The target was a DUF433 domain-containing protein: MTSSFNEKAEKATIARTERGLTIAGTRITLYDVMDYVTEQYPPKFIRAMLNLTDEQVNDALSYIETHRQEVEAEYQLVLKEAEELRQYYEEQNRELVEKIAKMPPPPGREAAWEKLQLQKARLRAKLEPQT

The starting binder was a 120-residue nanobody, numbered here sequentially along its chain: QWQLVESGGGLVQAGGSLRLSCTASGFTFSLRILGWYRQTAGNEREWVALIIPTSEAFYADSVKGRFTISRDNAKNTVYLQMNSLKPEDTAVYYCTAQRQINNRLQPTYWGQGTPVTVSS

Predicted complex (target, then binder):
């Protein structure tokens, strides 16, 4: 939910929401901005990637500079939580795929089932060098 | 799945020019954020130029006006035209590719690098 009380400056304010430190009027958090700051990308690149105004980017960067320890600490927590969620869903996805692979073929569709398993195996073989 | 192969580096005198090329193998080249980074011995890699899917380009202050990044999606190739080279430009140059998902940059893929030496 966004604040709309500041008519001329509504896009220039940093607010704390349930998502954390957030650029007002957007779903963009300062942790999204930190992904770019830690790589030392220029402000105009950040603006382009996050679809922000120059004012919004400048306000976010100014907030980060003046509150660096707080933002960095929260950023590290967000990164840790995101990695834990990624691992959780990756494991759940693997378990589901294995469960489906062990299911018996539907009656009368055994040839189609076998073709599908072969296609999945070929796709899996192409993707594993990337993980 | 991604492979990035740089070429075009070498030895050049100050004031000279080089054109680096980087050819990617991968189906979604047009959707990638492409870039060139450079690194001298004992230092961190630093970005030099970036180009996004809309072809908007961004440059480090140290190379602005001298270097030009461009992309050719039909050839899966990104270029770095380096003009008015200075000895300070001596580095190993790396091609990069990244994607953005849900406002987050994914891990950067790197080429093996192509060395550039600029003699005074």
């Amino acid at each position: 939910m966004t604040s709309s009380f500041n008519e001329k400056a509504e896009k220039a304010t940093i607010a704390r929401t349930e998502r954390g430190l957030t650029i007002a009027g957007t779903r963009i958090t300062l942790y999204d901005v930190m992904d770019y700051v830690t790589e030392q990308y220029p402000p105009k690149f950040i603006r382009a990637m996050l679809n922000l105004t120059d004012e919004q980017v400048n306000d976010a960067l100014s907030y980060i500079e003046t509150h660096r320890q707080e933002v960095e600490a929260e950023y590290q927590l967000v990164l840790k939580e995101a990695e834990e969620l990624r691992q959780y869903y990756e494991e759940q996805n693997r378990e589901l795929v294995e469960k489906i692979a062990k299911m018996p073929p539907p009656p009368g569709r055994e040839a189609a089932w076998e073709k599908l398993q072969l296609q999945k195996a070929r796709l899996r073989a192409k993707l594993e060098p990337q993980t | 799945q991604w492979q990035l192969v740089e070429s075009g580096g070498g030895l050049v005198q100050a004031g000279g020019s080089l054109r680096l090329s980087c050819t990617a193998s991968g189906f979604t080249f047009s959707l990638r954020i492409l870039g060139w980074y450079r690194q001298t011995a004992g230092n961190e890699r630093e970005w030099v130029a970036l180009i996004i899917p809309t072809s908007e380009a961004f440059y480090a202050d140290s190379v602005k006006g001298r270097f030009t990044i461009s992309r050719d999606n039909a050839k899966n190739t990104v270029y770095l035209q380096m003009n008015s080279l200075k000895p300070e430009d001596t580095a190993v140059y790396y091609c990069t590719a990244q994607r953005q998902i849900n406002n987050r940059l994914q891990p950067t893929y790197w080429g093996q690098g192509t060395p550039v030496t600029v003699s005074s």

The site was largely helical. Target F45 and M49 formed a hydrophobic patch, against which binder I33, L50, I52 and F58 gathered. Target Y41, in a neighboring loop, hydrogen-bonded to binder Y37 and Q98, while CDR3 also reached target Y36 and the acidic D35. All structures and binding effects described here were computed and would need confirmation by experiment.

The first step, L34M+S55G+Q106A, changed a residue in each CDR, none in steady contact with the target. The variant's predicted grip tightened greatly, and it became the current lead. The new residues made no steady contacts either, but binder N103 now lay against target I28 and D32, and binder R104 against D32. The substitutions may have acted indirectly through loop shape, though their contributions could not be separated.

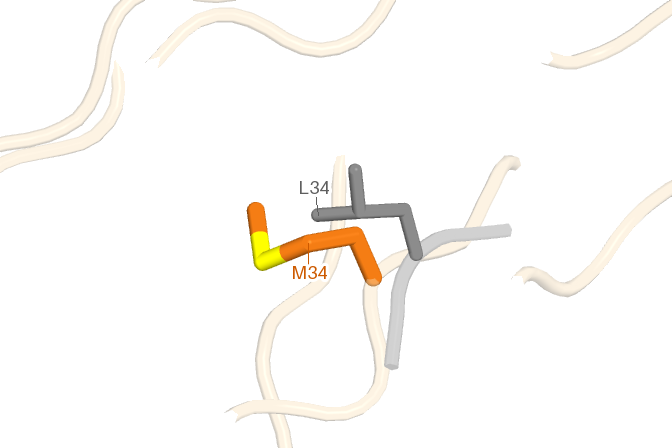
L34M, with the old side chain gray and the new one orange; target residues, blue in close-ups, were too distant to be drawn. Here and below, any dashes link polar atoms that lie close in one sampled model; a bond that most other predictions lack is treated as absent in the text.

Q100F+N103R+R104S altered CDR3, where Q100 had hydrogen-bonded to target Y36 and the M49 backbone, N103 had touched target I28, D32 and L50, and R104 had formed salt bridges with target D32 and D35. In the prediction, these substitutions appeared to impair binding severely. No reliable pose emerged, plausibly because phenylalanine could not supply the hydrogen bonds, nor serine the charge.

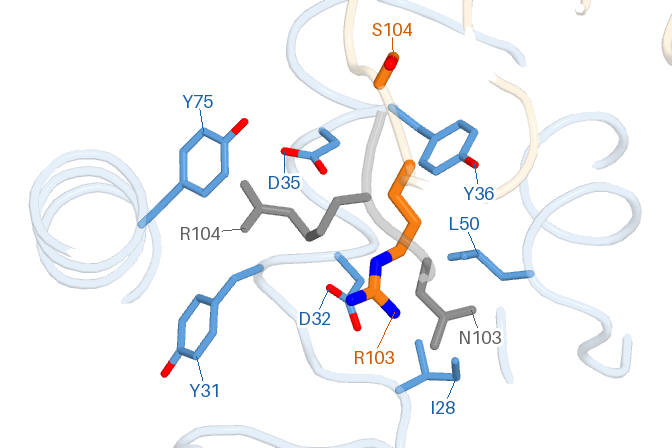
N103R+R104S overlaid on the earlier pose, near target I28, D32 and D35.

In A57T+Q98R+A106G, only Q98 had held a steady contact, its hydrogen bond to target Y41. The step left the nanobody a stronger predicted binder, and this variant became the current lead. R98 kept the bond and added a salt bridge to target E39. Pairing a long, positive side chain with that carboxylate was the likely benefit, although T57 and G106 could have helped without touching the target.

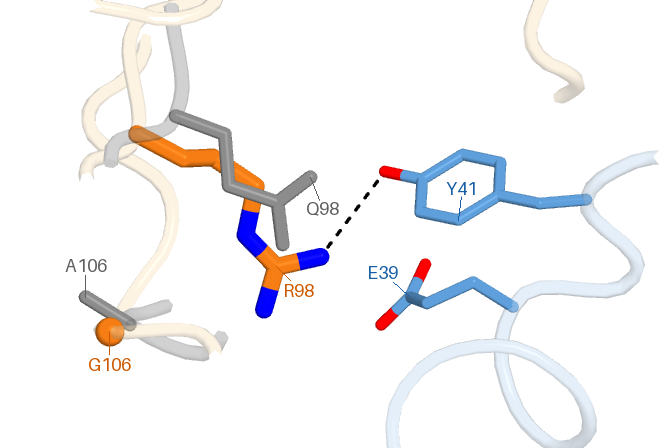
Q98R+A106G with target E39 and Y41.

F27Q+L50I+N103L came next. Binder F27 had no steady partner, L50 had rested on target Y41 and F45, and N103 on target I28 and D32. The modelled grip loosened, so the current lead was retained. I50 kept the same partners, whereas L103 moved to target R27 and L50. Leucine may have suited the acidic surroundings less well than asparagine, or isoleucine's branching may have fitted the rings less closely.

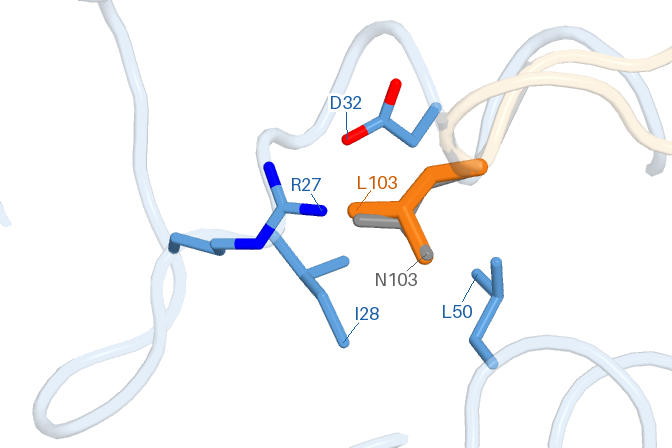
N103L with target R27, I28, D32 and L50.

E56S+F58L+R104P replaced a glutamate that had only grazed target R47 and A48, a ring lying on target K44 and F45, and the arginine paired with target D32 and D35. The combination appeared to weaken computed binding sharply, and the binder could not be placed with confidence. Proline removed the charge and constrained the backbone, which probably compounded the loss of the ring.

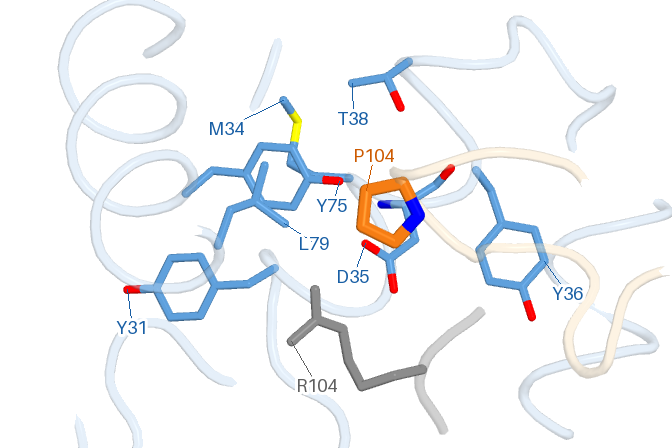
R104P overlaid on the earlier pose, near target Y31, D35 and Y36.

Before I52T+N103G+R104Y, binder I52 had covered target F45 and M49, N103 had met target I28 and D32, and R104 had bridged to target D32 and D35. The step left a much weaker binder in the model. The pose shifted: T52 retained only target M49, G103 and Y104 made glancing contacts, and binder L105 lost its hold on target D35. Reduced hydrophobic cover and missing salt bridges were both plausible causes.

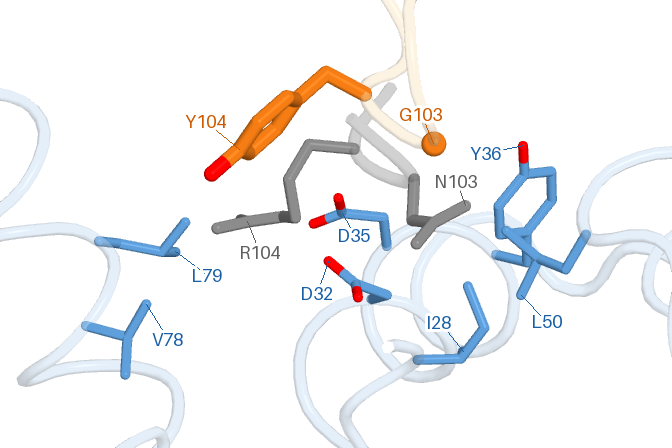
N103G+R104Y with target I28, D32, D35, Y36 and L50.

I52V+Q100L+L105N changed I52 on the hydrophobic patch, Q100 at target Y36 and M49, and L105, which had nestled against target D35, Y36 and Y41 with a backbone hydrogen bond to D35. The predicted grip slackened greatly, and no dependable arrangement was found. Putting a nonpolar residue at a hydrogen-bonding position, and a polar one against the tyrosine rings, probably mismatched both sites.

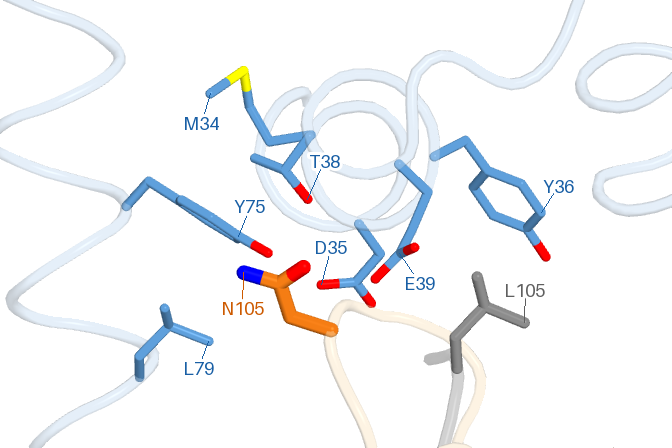
L105N overlaid on the earlier pose, near target D35, Y36 and E39.

In I33M+L50T+N103V, binder I33 had contacted target F45 and M49, L50 target Y41 and F45, and N103 target I28 and D32. These substitutions appeared to impair modelled binding badly. M33 and V103 kept their predecessors' partners, but T50 lost target Y41, and binder W47 lost its hydrogen bond to the target Q40 backbone. Threonine may have been too short and polar to support that loop.

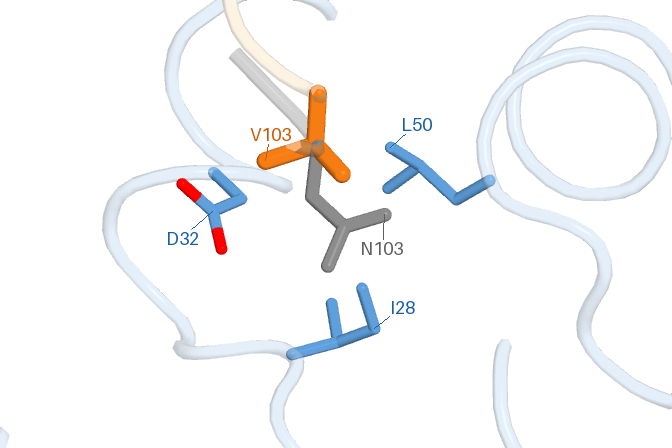
N103V with target I28, D32 and L50.

R98L+R104K+L105N exchanged the arginine at target E39 and Y41, the arginine at target D32 and D35, and the leucine against target Y36 and Y41. It left a far weaker predicted binder, with no trustworthy pose. Keeping a positive charge at 104 was not enough, perhaps because the E39 salt bridge and the leucine packing were removed together.

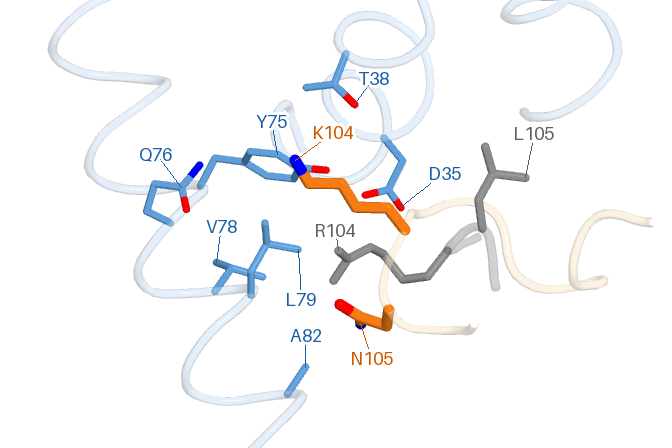
R104K+L105N overlaid on the earlier pose, near target D35, T38 and Y75.

N103W+R104Y+L105T rewrote the CDR3 stretch that had run from target I28 past the aspartates to Y36 and Y41. The computed grip loosened drastically, and the new contacts could not be established. Bulky, uncharged rings were presumably poor partners for this acidic surface, and threonine offered less hydrocarbon than leucine.

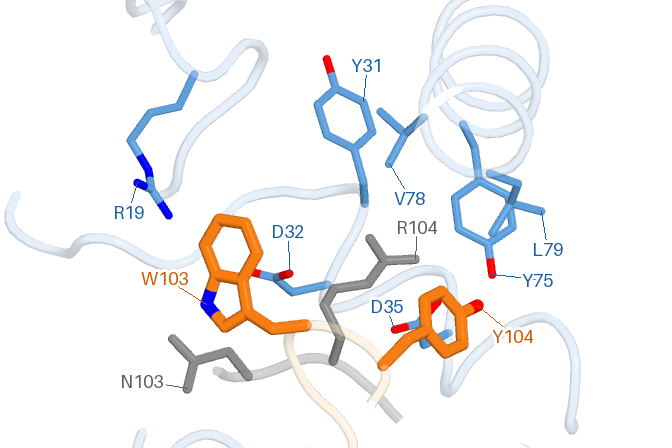
N103W+R104Y overlaid on the earlier pose, near target Y31, D32 and D35.

F27A+F58I+R98G shortened the noncontacting F27, the F58 ring on target K44 and F45, and R98, the partner of target E39 and Y41. The step appeared to damage predicted binding severely. Without a credible pose the cause was uncertain, but losing both an aromatic face and a salt bridge was a reasonable explanation.

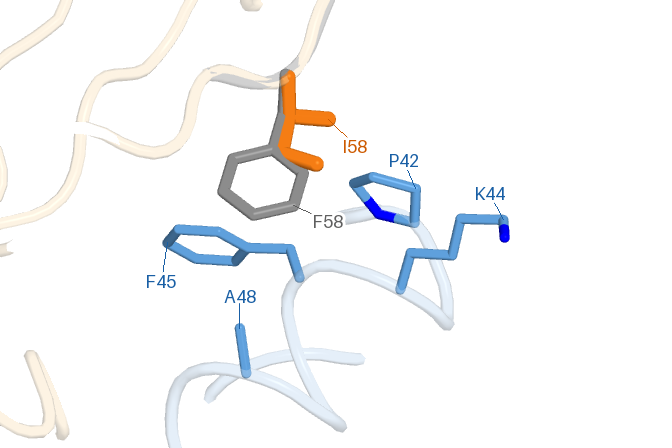
F58I overlaid on the earlier pose, near target P42, K44, F45 and A48.

In I33L+E56G+R99A, binder I33 had sat on target F45 and M49, E56 had brushed target R47 and A48, and R99 had no steady contact. The step left an about equally good binder in the model, and the current lead stayed. L33 covered the same patch, while G56 and A99 had no lasting partners. Leucine thus seemed an acceptable replacement, and the two charged side chains dispensable.

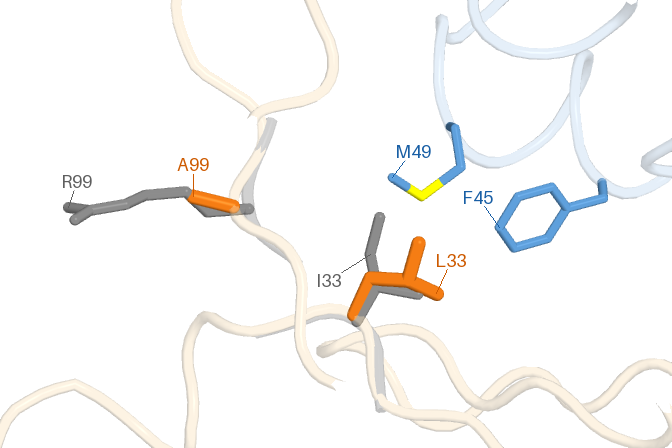
I33L+R99A with target F45 and M49, the earlier binder overlaid on the new pose.

I33V+F58D+N103L altered I33 at target F45 and M49, F58 at target K44 and F45, and N103 at target I28 and D32. The expected grip weakened greatly, with no well-defined pose. Although aspartate might in principle have paired with target K44, a small charged group was probably a poor substitute for a ring beside F45.

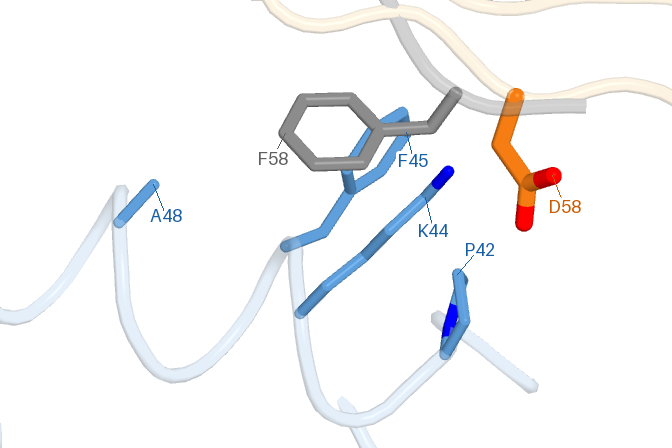
F58D with target P42, K44, F45 and A48.

E56Y+F58V+R98Y replaced the glutamate skimming target R47 and A48, the ring on target K44 and F45, and the arginine at target E39 and Y41. It appeared to impair computed binding heavily, and the binder's placement was unresolved. A ring at 56 apparently could not compensate for reduced packing at 58 and lost charge at 98.

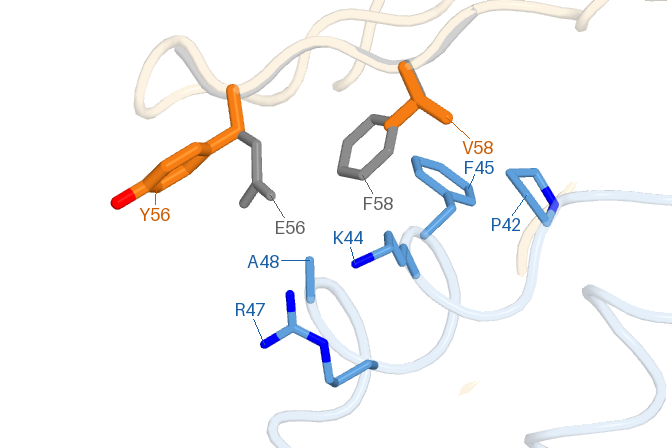
E56Y+F58V overlaid on the earlier pose, near target K44, F45, R47 and A48.

I33V+L50F+F58L exchanged hydrophobic residues that had all touched target F45 and, respectively, target M49, Y41 and K44. The step left a much poorer predicted binder. Each new residue kept those partners, but binder W47 lost target Q40 and Y41, and binder I52 traded target M49 for A48. Redistributing bulk probably disturbed the neighbors, suggesting that shape mattered as well as hydrophobicity.

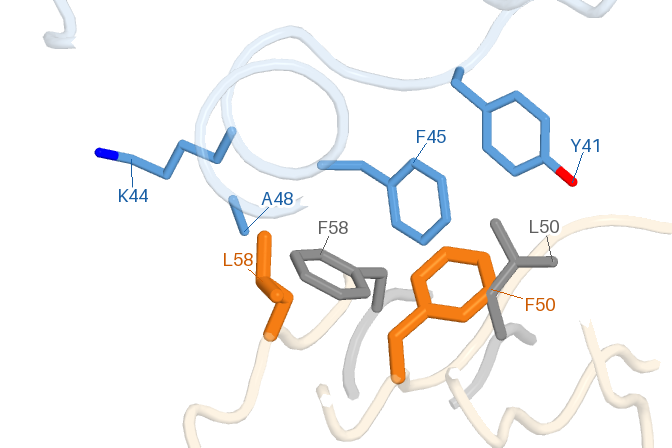
L50F+F58L with target Y41, K44, F45 and A48.

I33F+F58Y+L105G enlarged two residues that had rested on target F45 and removed the side chain lying against target D35, Y36 and Y41. The modelled grip loosened. In a shifted pose, F33 and G105 had no steady contacts, and Y58 lay on target F45 and M49. Binder Y37 and L50 both lost target Y41, with Y37 turning to target E39. Crowding at 33 or the gap at 105 may have driven the rearrangement.

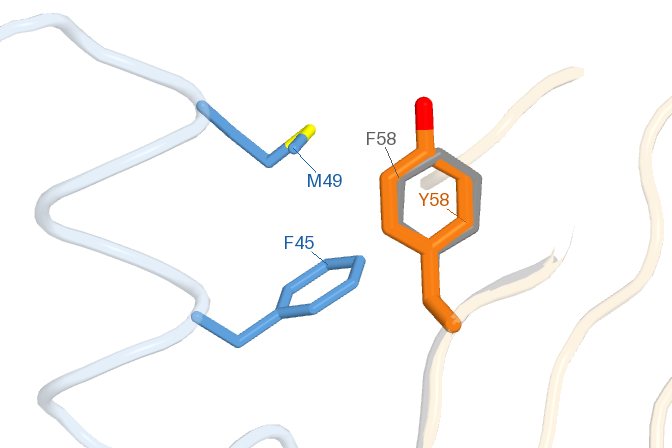
F58Y with target F45 and M49, the earlier binder overlaid on the new pose.

L50Y+R98L+L105A changed residues that had all converged on target Y41, with R98 also bridging to target E39. The substitutions appeared to reduce predicted binding sharply, and no convincing pose remained. Extra bulk at 50, lost polar bonds at 98 and a shorter side chain at 105 probably spoiled the fit around that tyrosine.

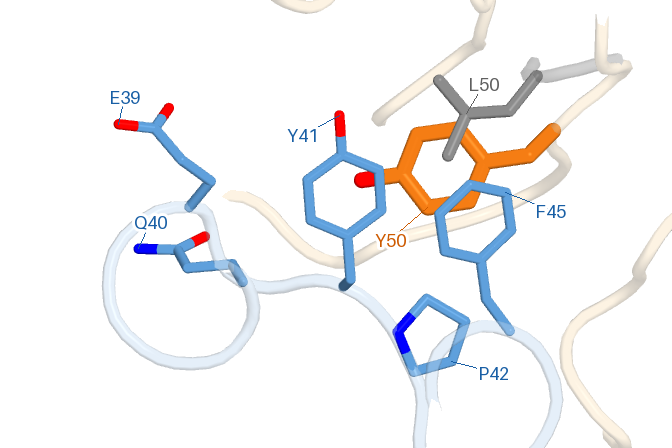
L50Y overlaid on the earlier pose, near target E39, Y41 and F45.

The best design overall came from the third step and carried L34M+S55G+A57T+Q98R+Q106G relative to the start. It was predicted to bind far better than the starting nanobody, with moderate confidence in its interface.

Its sequence was: QWQLVESGGGLVQAGGSLRLSCTASGFTFSLRIMGWYRQTAGNEREWVALIIPTGETFYADSVKGRFTISRDNAKNTVYLQMNSLKPEDTAVYYCTARRQINNRLGPTYWGQGTPVTVSS

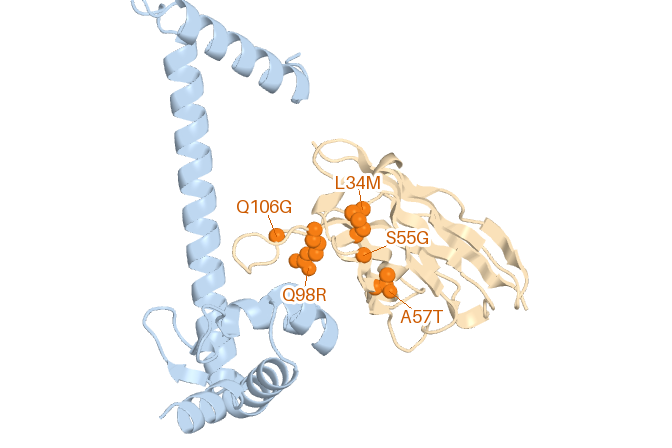
The final complex, with the target pale blue, the binder pale orange and the side chains that differ from the start as orange spheres.

Against this target, the predictions favored closely fitted hydrophobic residues beside a positively charged CDR3. Target F45 and M49 were best covered by medium aliphatic side chains at binder 33 and 52 and phenylalanine at 58. Target Y41 was best surrounded by binder Y37, W47 and leucines at 50 and 105. Binder arginines at 98 and 104 matched target E39 and the D32 and D35 pair, while binder Q100 supplied hydrogen bonds and N103 lay beside target I28 and D32.

The predictions disfavored combinations that removed either arginine, replaced binder F58 or L50, shortened L105 or made Q100 nonpolar. There was more latitude at binder 34, 55, 56, 57, 99 and 106, which made little or no contact in the best design. Because every step combined substitutions, these preferences for individual positions remained inferences.